# Designing a minibinder for PemK, variant by variant

The target is the growth inhibitor PemK from Verrucomicrobiota.

Target sequence: MRGFQRGEVWSVDFGLAAKVRPALILTGEPADNELDLVTVILHTTAVRGNSWELNVPKPFLKHGAFHLQQVQSVSAAKLERRLGSLTDAEMQHVLDRLAERLRFR

Starting binder sequence: SSYRNEKDLKIFLEDFKEMVEEVIEKVKNDPDKFEELEEMLDNLASYMKYGKKDLKKKNPGLSEETLDAFFKDLGGIQQELIDFGDEVLAQ

Structure prediction before any mutation:
């Protein structure tokens, strides 16, 4: 059964005002003994111009950014459909910037 | 940079065209899925407006000629999706 994978972008239903937002998948499917959670980075069109907003131009995303300040754990059941994926180079750039923000460097 | 040359963009176009064809087929089989087509058109319209500048900035090795050809081809796919959506709404 195909599930979600790291580097994919999925629509996620957050339930507030029936808003569905794109989110970048950072973690794989949880194992049977893990909580049914996936870690994601939300995409926003409300760009403020700070360095934690990463523009990744894709035809399946409105003009905007993946916002590294909006890292969330969400229920895997909230993932609705796959919109597309980042290239390996794009994903590596996101991960490098996230590592910088988390002070792994 | 993810898109170094024309070949990288052609692969991207082929992948995107398959996604568009999948949405078209989904709506043909189940018109209640029309909102997915609307969402795709919304996202694509935004990309057509801002994407050339963004791609050039992120991928400086792409020539203006290559970018223009890419967005011309993408516009054709966009028009196909628009035409299909109009056909569905006319029913």
């Amino acid at each position: 059964m195909r599930g979600f994978q790291r580097g994919e972008v999925w629509s996620v239903d957050f339930g507030l005002a029936a808003k569905v937002r794109p989110a970048l998948i950072l973690t794989g499917e949880p194992a049977d003994n893990e909580l049914d959670l996936v870690t994601v980075i939300l995409h926003t069109t409300a760009v403020r111009g700070n360095s934690w907003e990463l523009n990744v131009p894709k035809p399946f995303l409105k003009h905007g950014a993946f916002h590294l300040q909006q890292v969330q754990s969400v229920s895997a059941a909230k993932l609705e459909r796959r919109l597309g994926s980042l290239t390996d180079a794009e994903m590596q750039h996101v991960l490098d910037r996230l590592a910088e923000r988390l002070r792994f460097r | 940079s993810s898109y170094r040359n024309e070949k990288d963009l052609k692969i991207f176009l082929e992948d995107f065209k398959e996604m568009v064809e999948e949405v078209i087929e989904k709506v043909k089989n189940d018109p209640d899925k029309f909102e997915e087509l609307e969402e795709m058109l919304d996202n694509l319209a935004s990309y057509m407006k801002y994407g050339k500048k963004d791609l050039k900035k992120k991928n400086p090795g792409l020539s203006e000629e290559t970018l223009d050809a890419f967005f011309k081809d993408l516009g054709g796919i966009q028009q196909e999706l628009i035409d299909f959506g109009d056909e569905v709404l006319a029913q």

All structures and binding outcomes described here come from computation, and none has been measured.

## 1. N43D

Each variant is made from the best design so far, called the parent sequence, which at first is the starting binder. Its Asn43, in helix 2, hydrogen bonds to the backbone of target Phe60 and rests against Phe60 and Leu61. What happens when this amide becomes an acid?

Prediction: The variant is expected to be a far weaker binder, and it cannot be placed reliably on the target. Aspartate keeps the shape of asparagine but cannot donate a hydrogen bond, which the target backbone probably needs here.

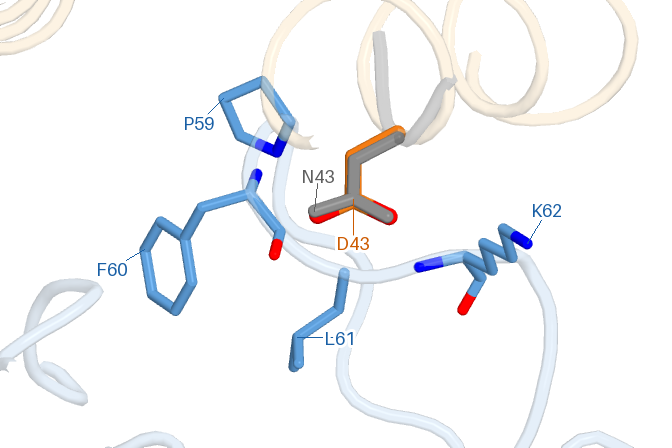
N43D laid onto the parent's pose, with the old side chain gray, the new one orange, and target Pro59 to Lys62 blue. Dashes in these pictures mark polar contacts in a single prediction; the text follows the consensus of the predictions, so the two can differ.

## 2. Y3F

Binder Tyr3, in the N-terminal loop, hydrogen bonds to target Lys58 and lies against target Thr87. How does the ring fare without its hydroxyl?

Prediction: Predicted affinity decreases, and the geometry of the complex is uncertain. Phenylalanine has no polar tip, so the hydroxyl may help to settle this loop in the parent sequence.

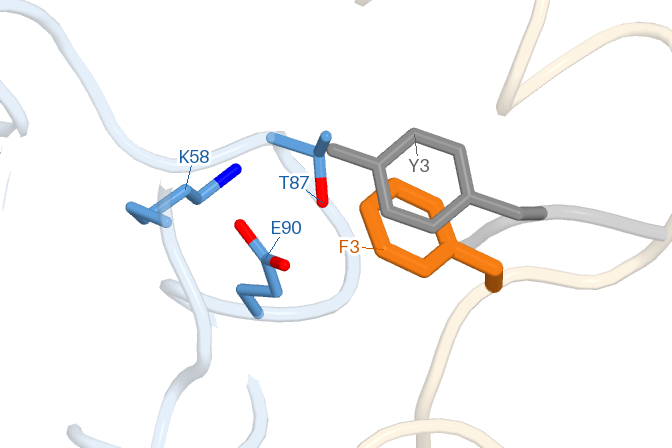
Y3F beside target Lys58, Thr87 and Glu90.

## 3. D54S

In helix 2, binder Asp54 touches target Pro57 and hydrogen bonds to target His63. What does a shorter, neutral serine do here?

Prediction: This variant is predicted to bind far worse, with no dependable placement on the target. Serine can form hydrogen bonds, but it may lack the reach or the charge that suits the histidine.

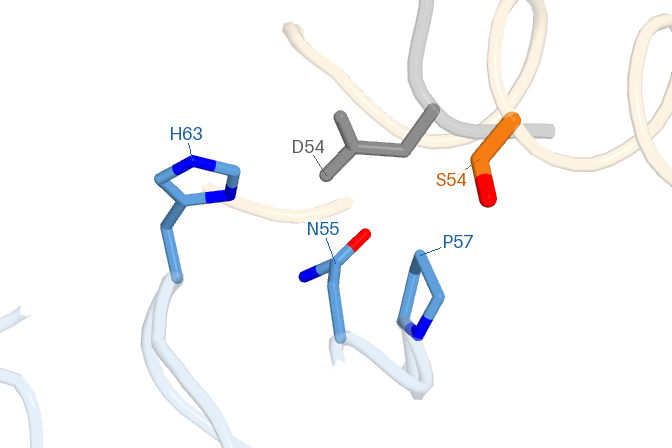
D54S with target Asn55, Pro57 and His63.

## 4. N43L

Binder Asn43 combines a hydrogen bond to the target backbone with packing against hydrophobic Phe60 and Leu61 of the target. How does leucine, similar in size but nonpolar, suit these neighbours?

Prediction: A far weaker binder is expected, and its contacts cannot be read with confidence. Together with N43D, this suggests that the hydrogen bond from the amide matters more than added hydrophobic surface.

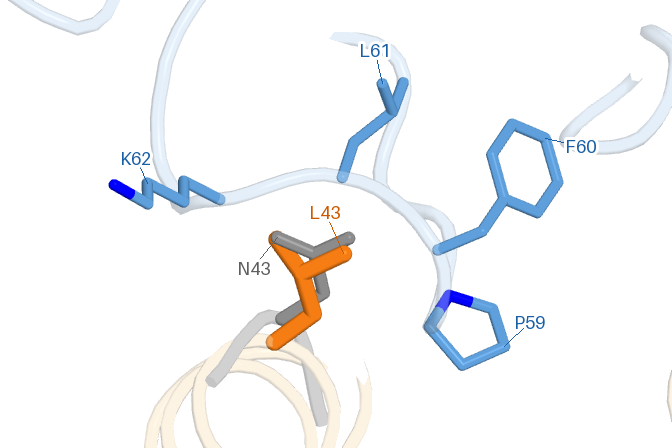
N43L next to target Pro59, Phe60, Leu61 and Lys62.

## 5. D54N

Binder Asp54 sits against target Pro57 while hydrogen bonding to target His63. What follows if its length is kept and its charge removed?

Prediction: Predicted affinity decreases sharply, and no clear binding arrangement emerges. Since both serine and asparagine fall short, the negatively charged carboxylate is probably what suits this site.

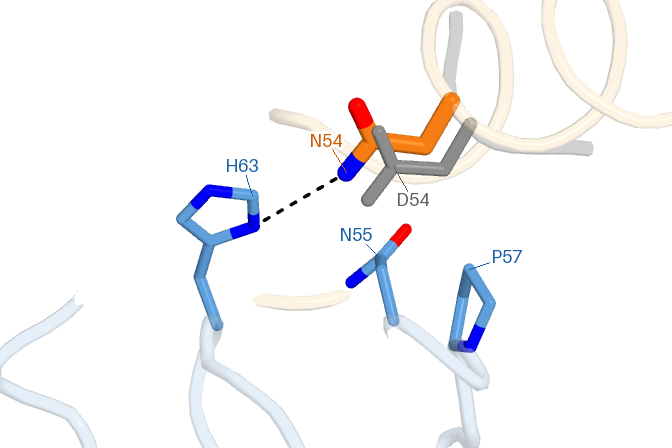
D54N near target Asn55, Pro57 and His63.

## 6. F12W

Binder Phe12, in helix 1, leans on target Pro59. Aromatic rings often pair with proline, so what comes of a larger one?

Prediction: The tryptophan variant is predicted to bind much worse, and its position on the target is unresolved. The indole may be too bulky for the space beside this target loop.

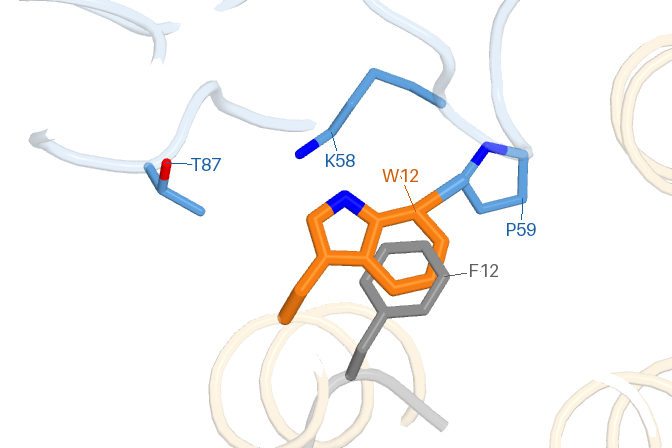
F12W with target Lys58, Pro59 and Thr87.

## 7. S2T+Y50Q

Binder Ser2, in the N-terminal loop, hydrogen bonds to target Thr87 and touches target Glu90. Binder Tyr50, in helix 2, lies against target His63. What is the effect of adding a methyl group to the first and replacing the second's ring with an amide?

Prediction: There is a large decrease in predicted affinity, with no trustworthy structure of the complex. Lost ring packing is a plausible cause, but the paired changes cannot be judged separately here.

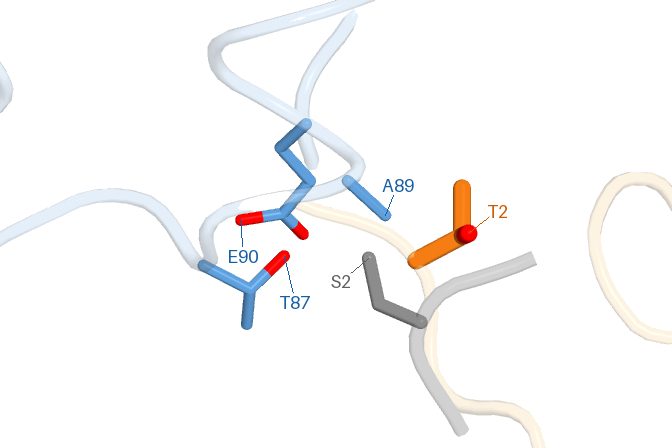
S2T laid onto the parent's pose, near target Thr87, Ala89 and Glu90.

## 8. Y50T

Now only binder Tyr50, the ring against target His63, changes. How does a small, branched threonine compare?

Prediction: It is expected to make a far weaker binder, whose placement is again uncertain. Threonine probably cannot cover the histidine, and it is less at home in a helix. Losing the ring could therefore also account for the preceding result.

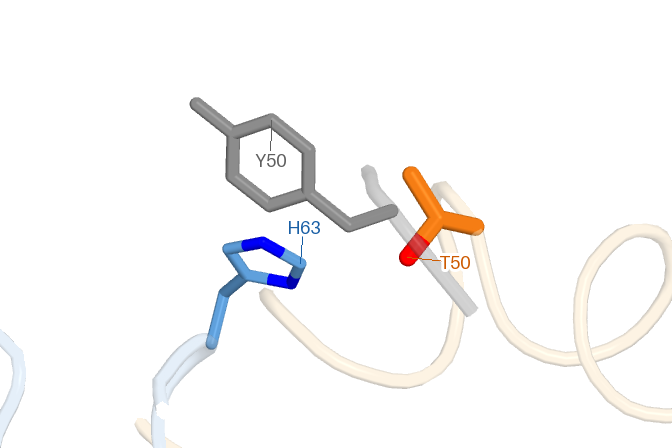
Y50T beside target His63.

## 9. R4L

Binder Arg4, in the N-terminal loop, makes no lasting contact with the target. What happens when this flexible, charged side chain becomes leucine?

Prediction: The variant is predicted to bind better and becomes the parent sequence. Leu4 only grazes target Thr87, Ala89 and Glu90. Elsewhere, binder Tyr3 settles against target Glu90 and His93, and binder Glu22 forms a salt bridge with target Arg82.

The binder gives up Ser2's packing against target Glu90, Tyr3's hydrogen bond to target Lys58, and Asp42's salt bridge to target Lys62. The gain may come from reseating the loop against the target helix, where Tyr3's earlier bond appears dispensable.

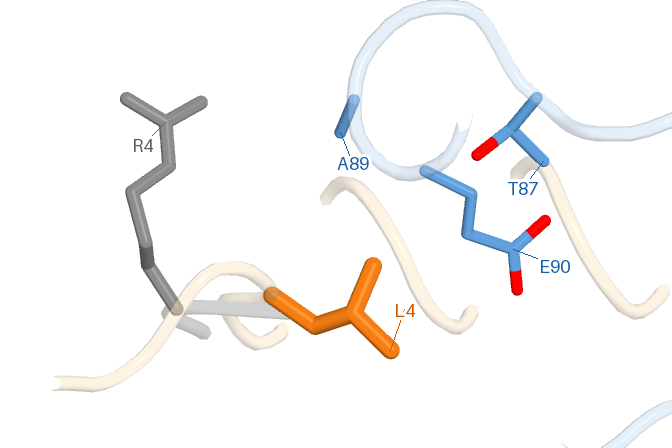
R4L with target Thr87, Ala89 and Glu90, the old binder laid onto the new pose.

## 10. Y47F

Binder Tyr47, in helix 2, lies across target Pro57, Lys58 and Pro59. What does removing the hydroxyl do at this position?

Prediction: Predicted affinity increases, and Y47F is carried forward. Phe47 touches the same residues, so the contacts do not explain the gain. Perhaps the hydroxyl was partly shielded from water without a bonding partner.

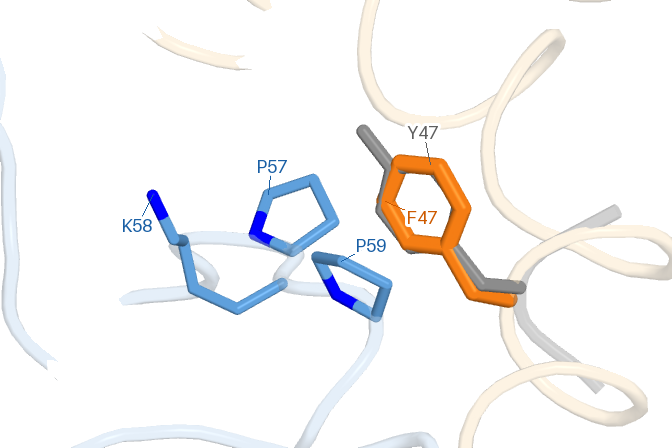
Y47F against target Pro57, Lys58 and Pro59.

## 11. F47L

Binder Phe47 now covers the target stretch from Pro57 to Pro59. How does a smaller hydrophobic side chain without a ring behave there?

Prediction: This variant is predicted to bind far worse, so Phe47 stays. The binder shifts, and Leu47 meets target His63 instead. Binder Leu4 and Phe12 reach target Pro57, and binder Met19 trades target Gly84 for Pro59. Binder Tyr3 and Glu36 lose their packing against target Glu90 and Arg81, respectively. A broad aromatic face seems to hold the binder in register on this loop.

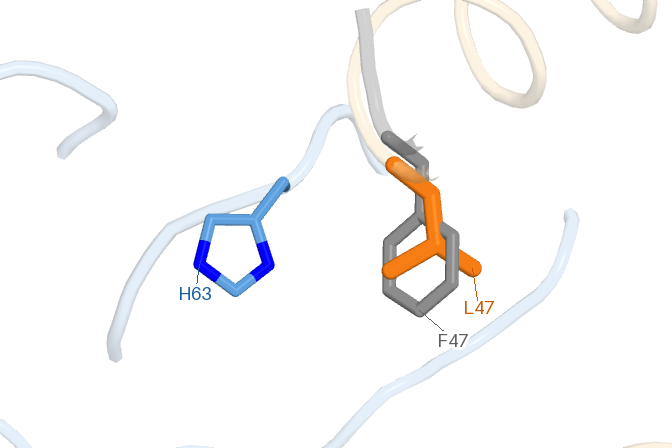
F47L near target His63, the old binder laid onto the new pose.

## 12. K58Q

The binder's own Lys58, in helix 2, only brushes target Asn55 in the parent sequence. What does a neutral glutamine do in its place?

Prediction: A stronger binder is expected, and K58Q joins the parent sequence. Gln58 rests against target Asn55 and hydrogen bonds to both its backbone and its side chain. An amide can donate and accept, which likely suits this partner better than lysine's donor-only tip.

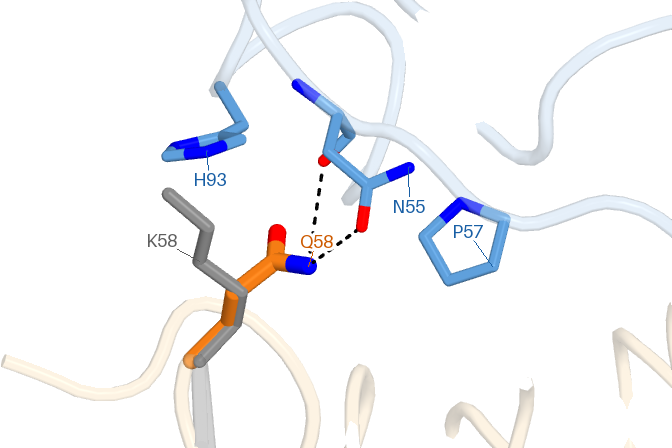
K58Q with target Asn55, Pro57 and His93.

## 13. F12N+E36I

Binder Phe12 now touches target Lys58, Pro59 and Glu90. Binder Glu36, in helix 2, lies against target Arg81 and forms a salt bridge with it. What if the first turns polar and the second nonpolar?

Prediction: The pair is predicted to bind better, and both changes are kept. Asn12 hydrogen bonds to target Lys58 and Glu90, while Ile36 stays against Arg81 without the salt bridge. Binder Leu4 gains packing against target Glu90, binder Met19 leaves target Phe60 for Arg82 and Leu83, and binder Gln58 loses its packing against target Asn55.

A compact amide may fit the charged neighbours of position 12 better than a bulky ring, in keeping with F12W. Neither change is tested alone, however, so neither can take the credit.

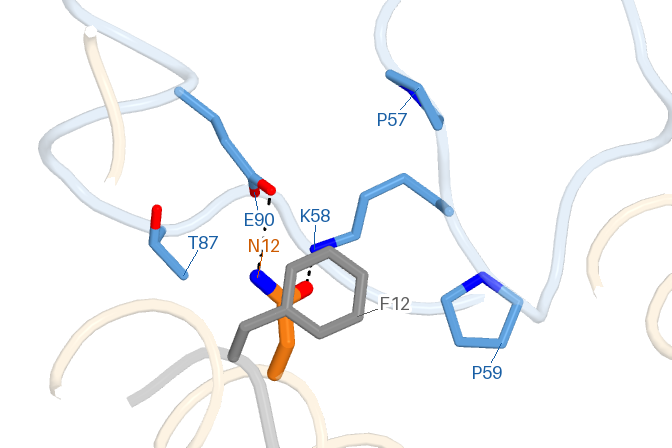
F12N among target Pro57, Lys58, Pro59, Thr87 and Glu90.

## 14. N43Y

Binder Asn43 still hydrogen bonds to the backbone of target Phe60 and touches Phe60 and Leu61. How does tyrosine, with both a ring and a hydroxyl, compare?

Prediction: Predicted affinity decreases, and the parent sequence stands. Tyr43 spreads over target Phe60, Leu61 and Lys62 but makes no backbone hydrogen bond. Binder Met19 returns to target Phe60 from Arg82 and Leu83, and binder Ser46 loses its packing against target Lys62. As with aspartate and leucine, the missing amide is the likely cost.

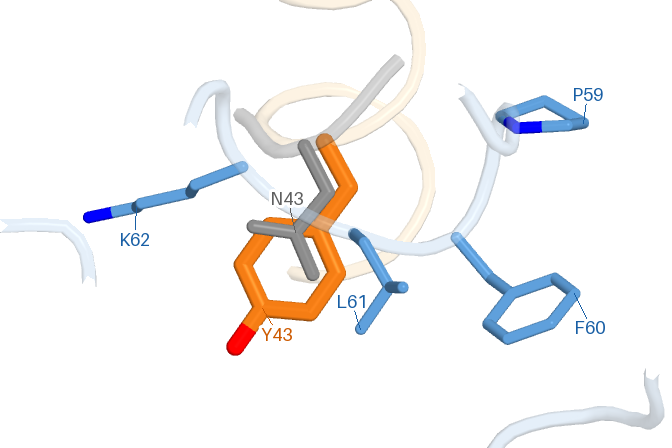
N43Y alongside target Pro59, Phe60, Leu61 and Lys62.

## 15. D8Y+D42Y

Binder Asp8, in helix 1, makes only glancing contact with target Thr87 and Ala89. Binder Asp42, in helix 2, has a salt bridge to target Lys62 in the current parent sequence. What happens when both become tyrosine?

Prediction: The variant is expected to be a weaker binder and is set aside. Tyr8 lies against Thr87 and Ala89, and Tyr42 against Lys62, without the charge pair. Binder Met19 gains target Phe60 but loses Arg82, and binder Ser46 comes away from target Lys62. The new packing may not repay the lost salt bridge, though either change could be responsible.

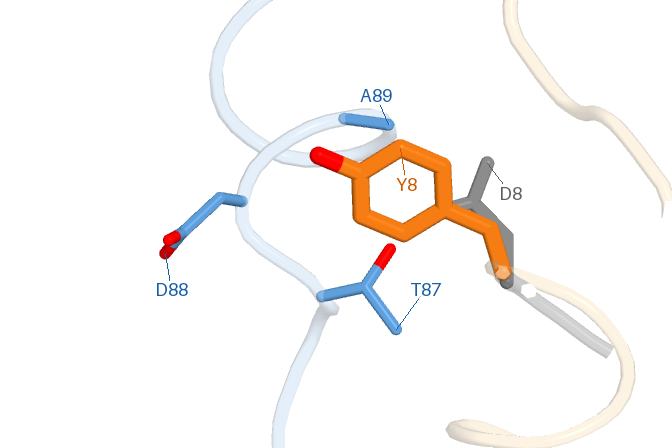
D8Y beside target Thr87, Asp88 and Ala89.

## 16. E22R

Binder Glu22, in helix 1, forms a salt bridge with Arg82 on a target strand. What does reversing its charge do?

Prediction: Predicted affinity is essentially unchanged, and Glu22 is retained. Arg22 puts a positive charge near target Arg82, and binder Met19 loses touch with target Gly84. These contacts do not explain the tolerance, though water may screen the charges.

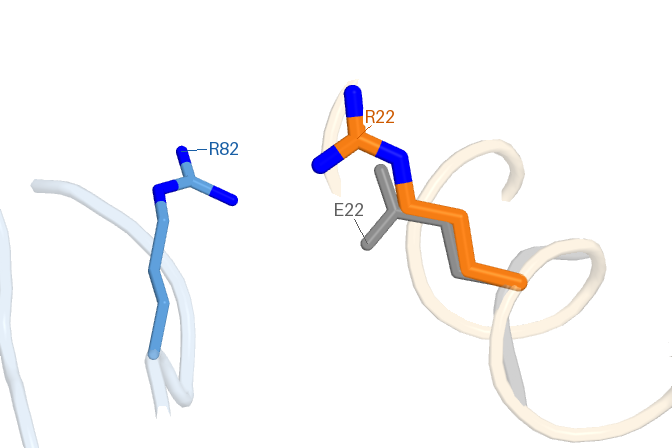
E22R next to target Arg82.

## 17. D15R

Binder Asp15, also in helix 1, just reaches target Ser85. How does a longer, positively charged arginine fare?

Prediction: The variant is predicted to bind about as well as the parent sequence and is not carried forward. Arg15 hydrogen bonds to the backbone of target Leu86, but the cost of holding a flexible side chain still may cancel that benefit.

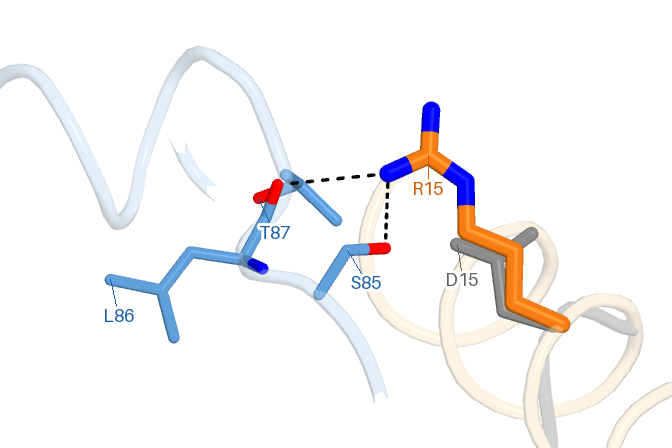
D15R with target Ser85, Leu86 and Thr87.

## What does PemK want from a binder?

The best design carries R4L+F12N+E36I+Y47F+K58Q. It is predicted to bind far better than the starting binder, and its interface is modelled with confidence.

Final binder sequence: SSYLNEKDLKINLEDFKEMVEEVIEKVKNDPDKFEILEEMLDNLASFMKYGKKDLKKQNPGLSEETLDAFFKDLGGIQQELIDFGDEVLAQ

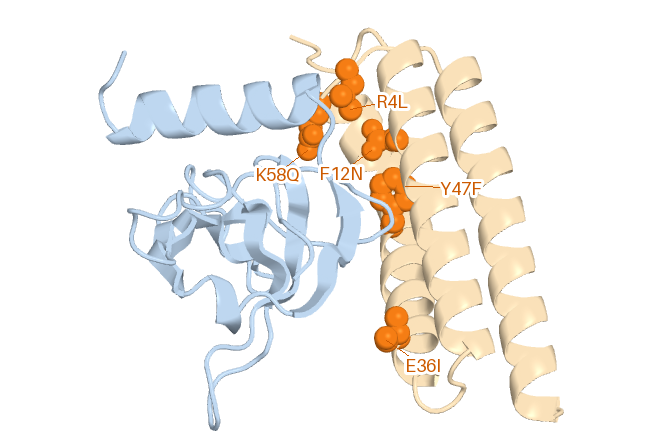
The whole final complex, with the target pale blue, the binder pale orange, and side chains that differ from the start as orange spheres.

The predictions favor a binder whose helix 2 closely matches the target loop from Asn55 to His63. On the binder, that means an aromatic ring at 47, preferably phenylalanine, over target Pro57 to Pro59, and asparagine at 43 to bond with the backbone of target Phe60. Binder Tyr50 and Asp54 supply a ring and a carboxylate for target His63, and binder Gln58 offers an amide to target Asn55.

In the binder's N-terminal loop, the predictions favor Tyr3 and a nonpolar Leu4 against the target helix around Glu90. A small polar Asn12 and a hydrophobic Ile36 are supported only as a pair. Binder positions 15 and 22 each tolerate a charge reversal, so a visible hydrogen bond or salt bridge need not add predicted affinity.

The changes to avoid in the binder are replacing the amide at 43, neutralizing 54, removing the ring at 47 or 50, and enlarging the ring at 12. The predictions also disfavor dropping the hydroxyl of Tyr3, at least in the starting binder, and placing tyrosines at 8 and 42 together.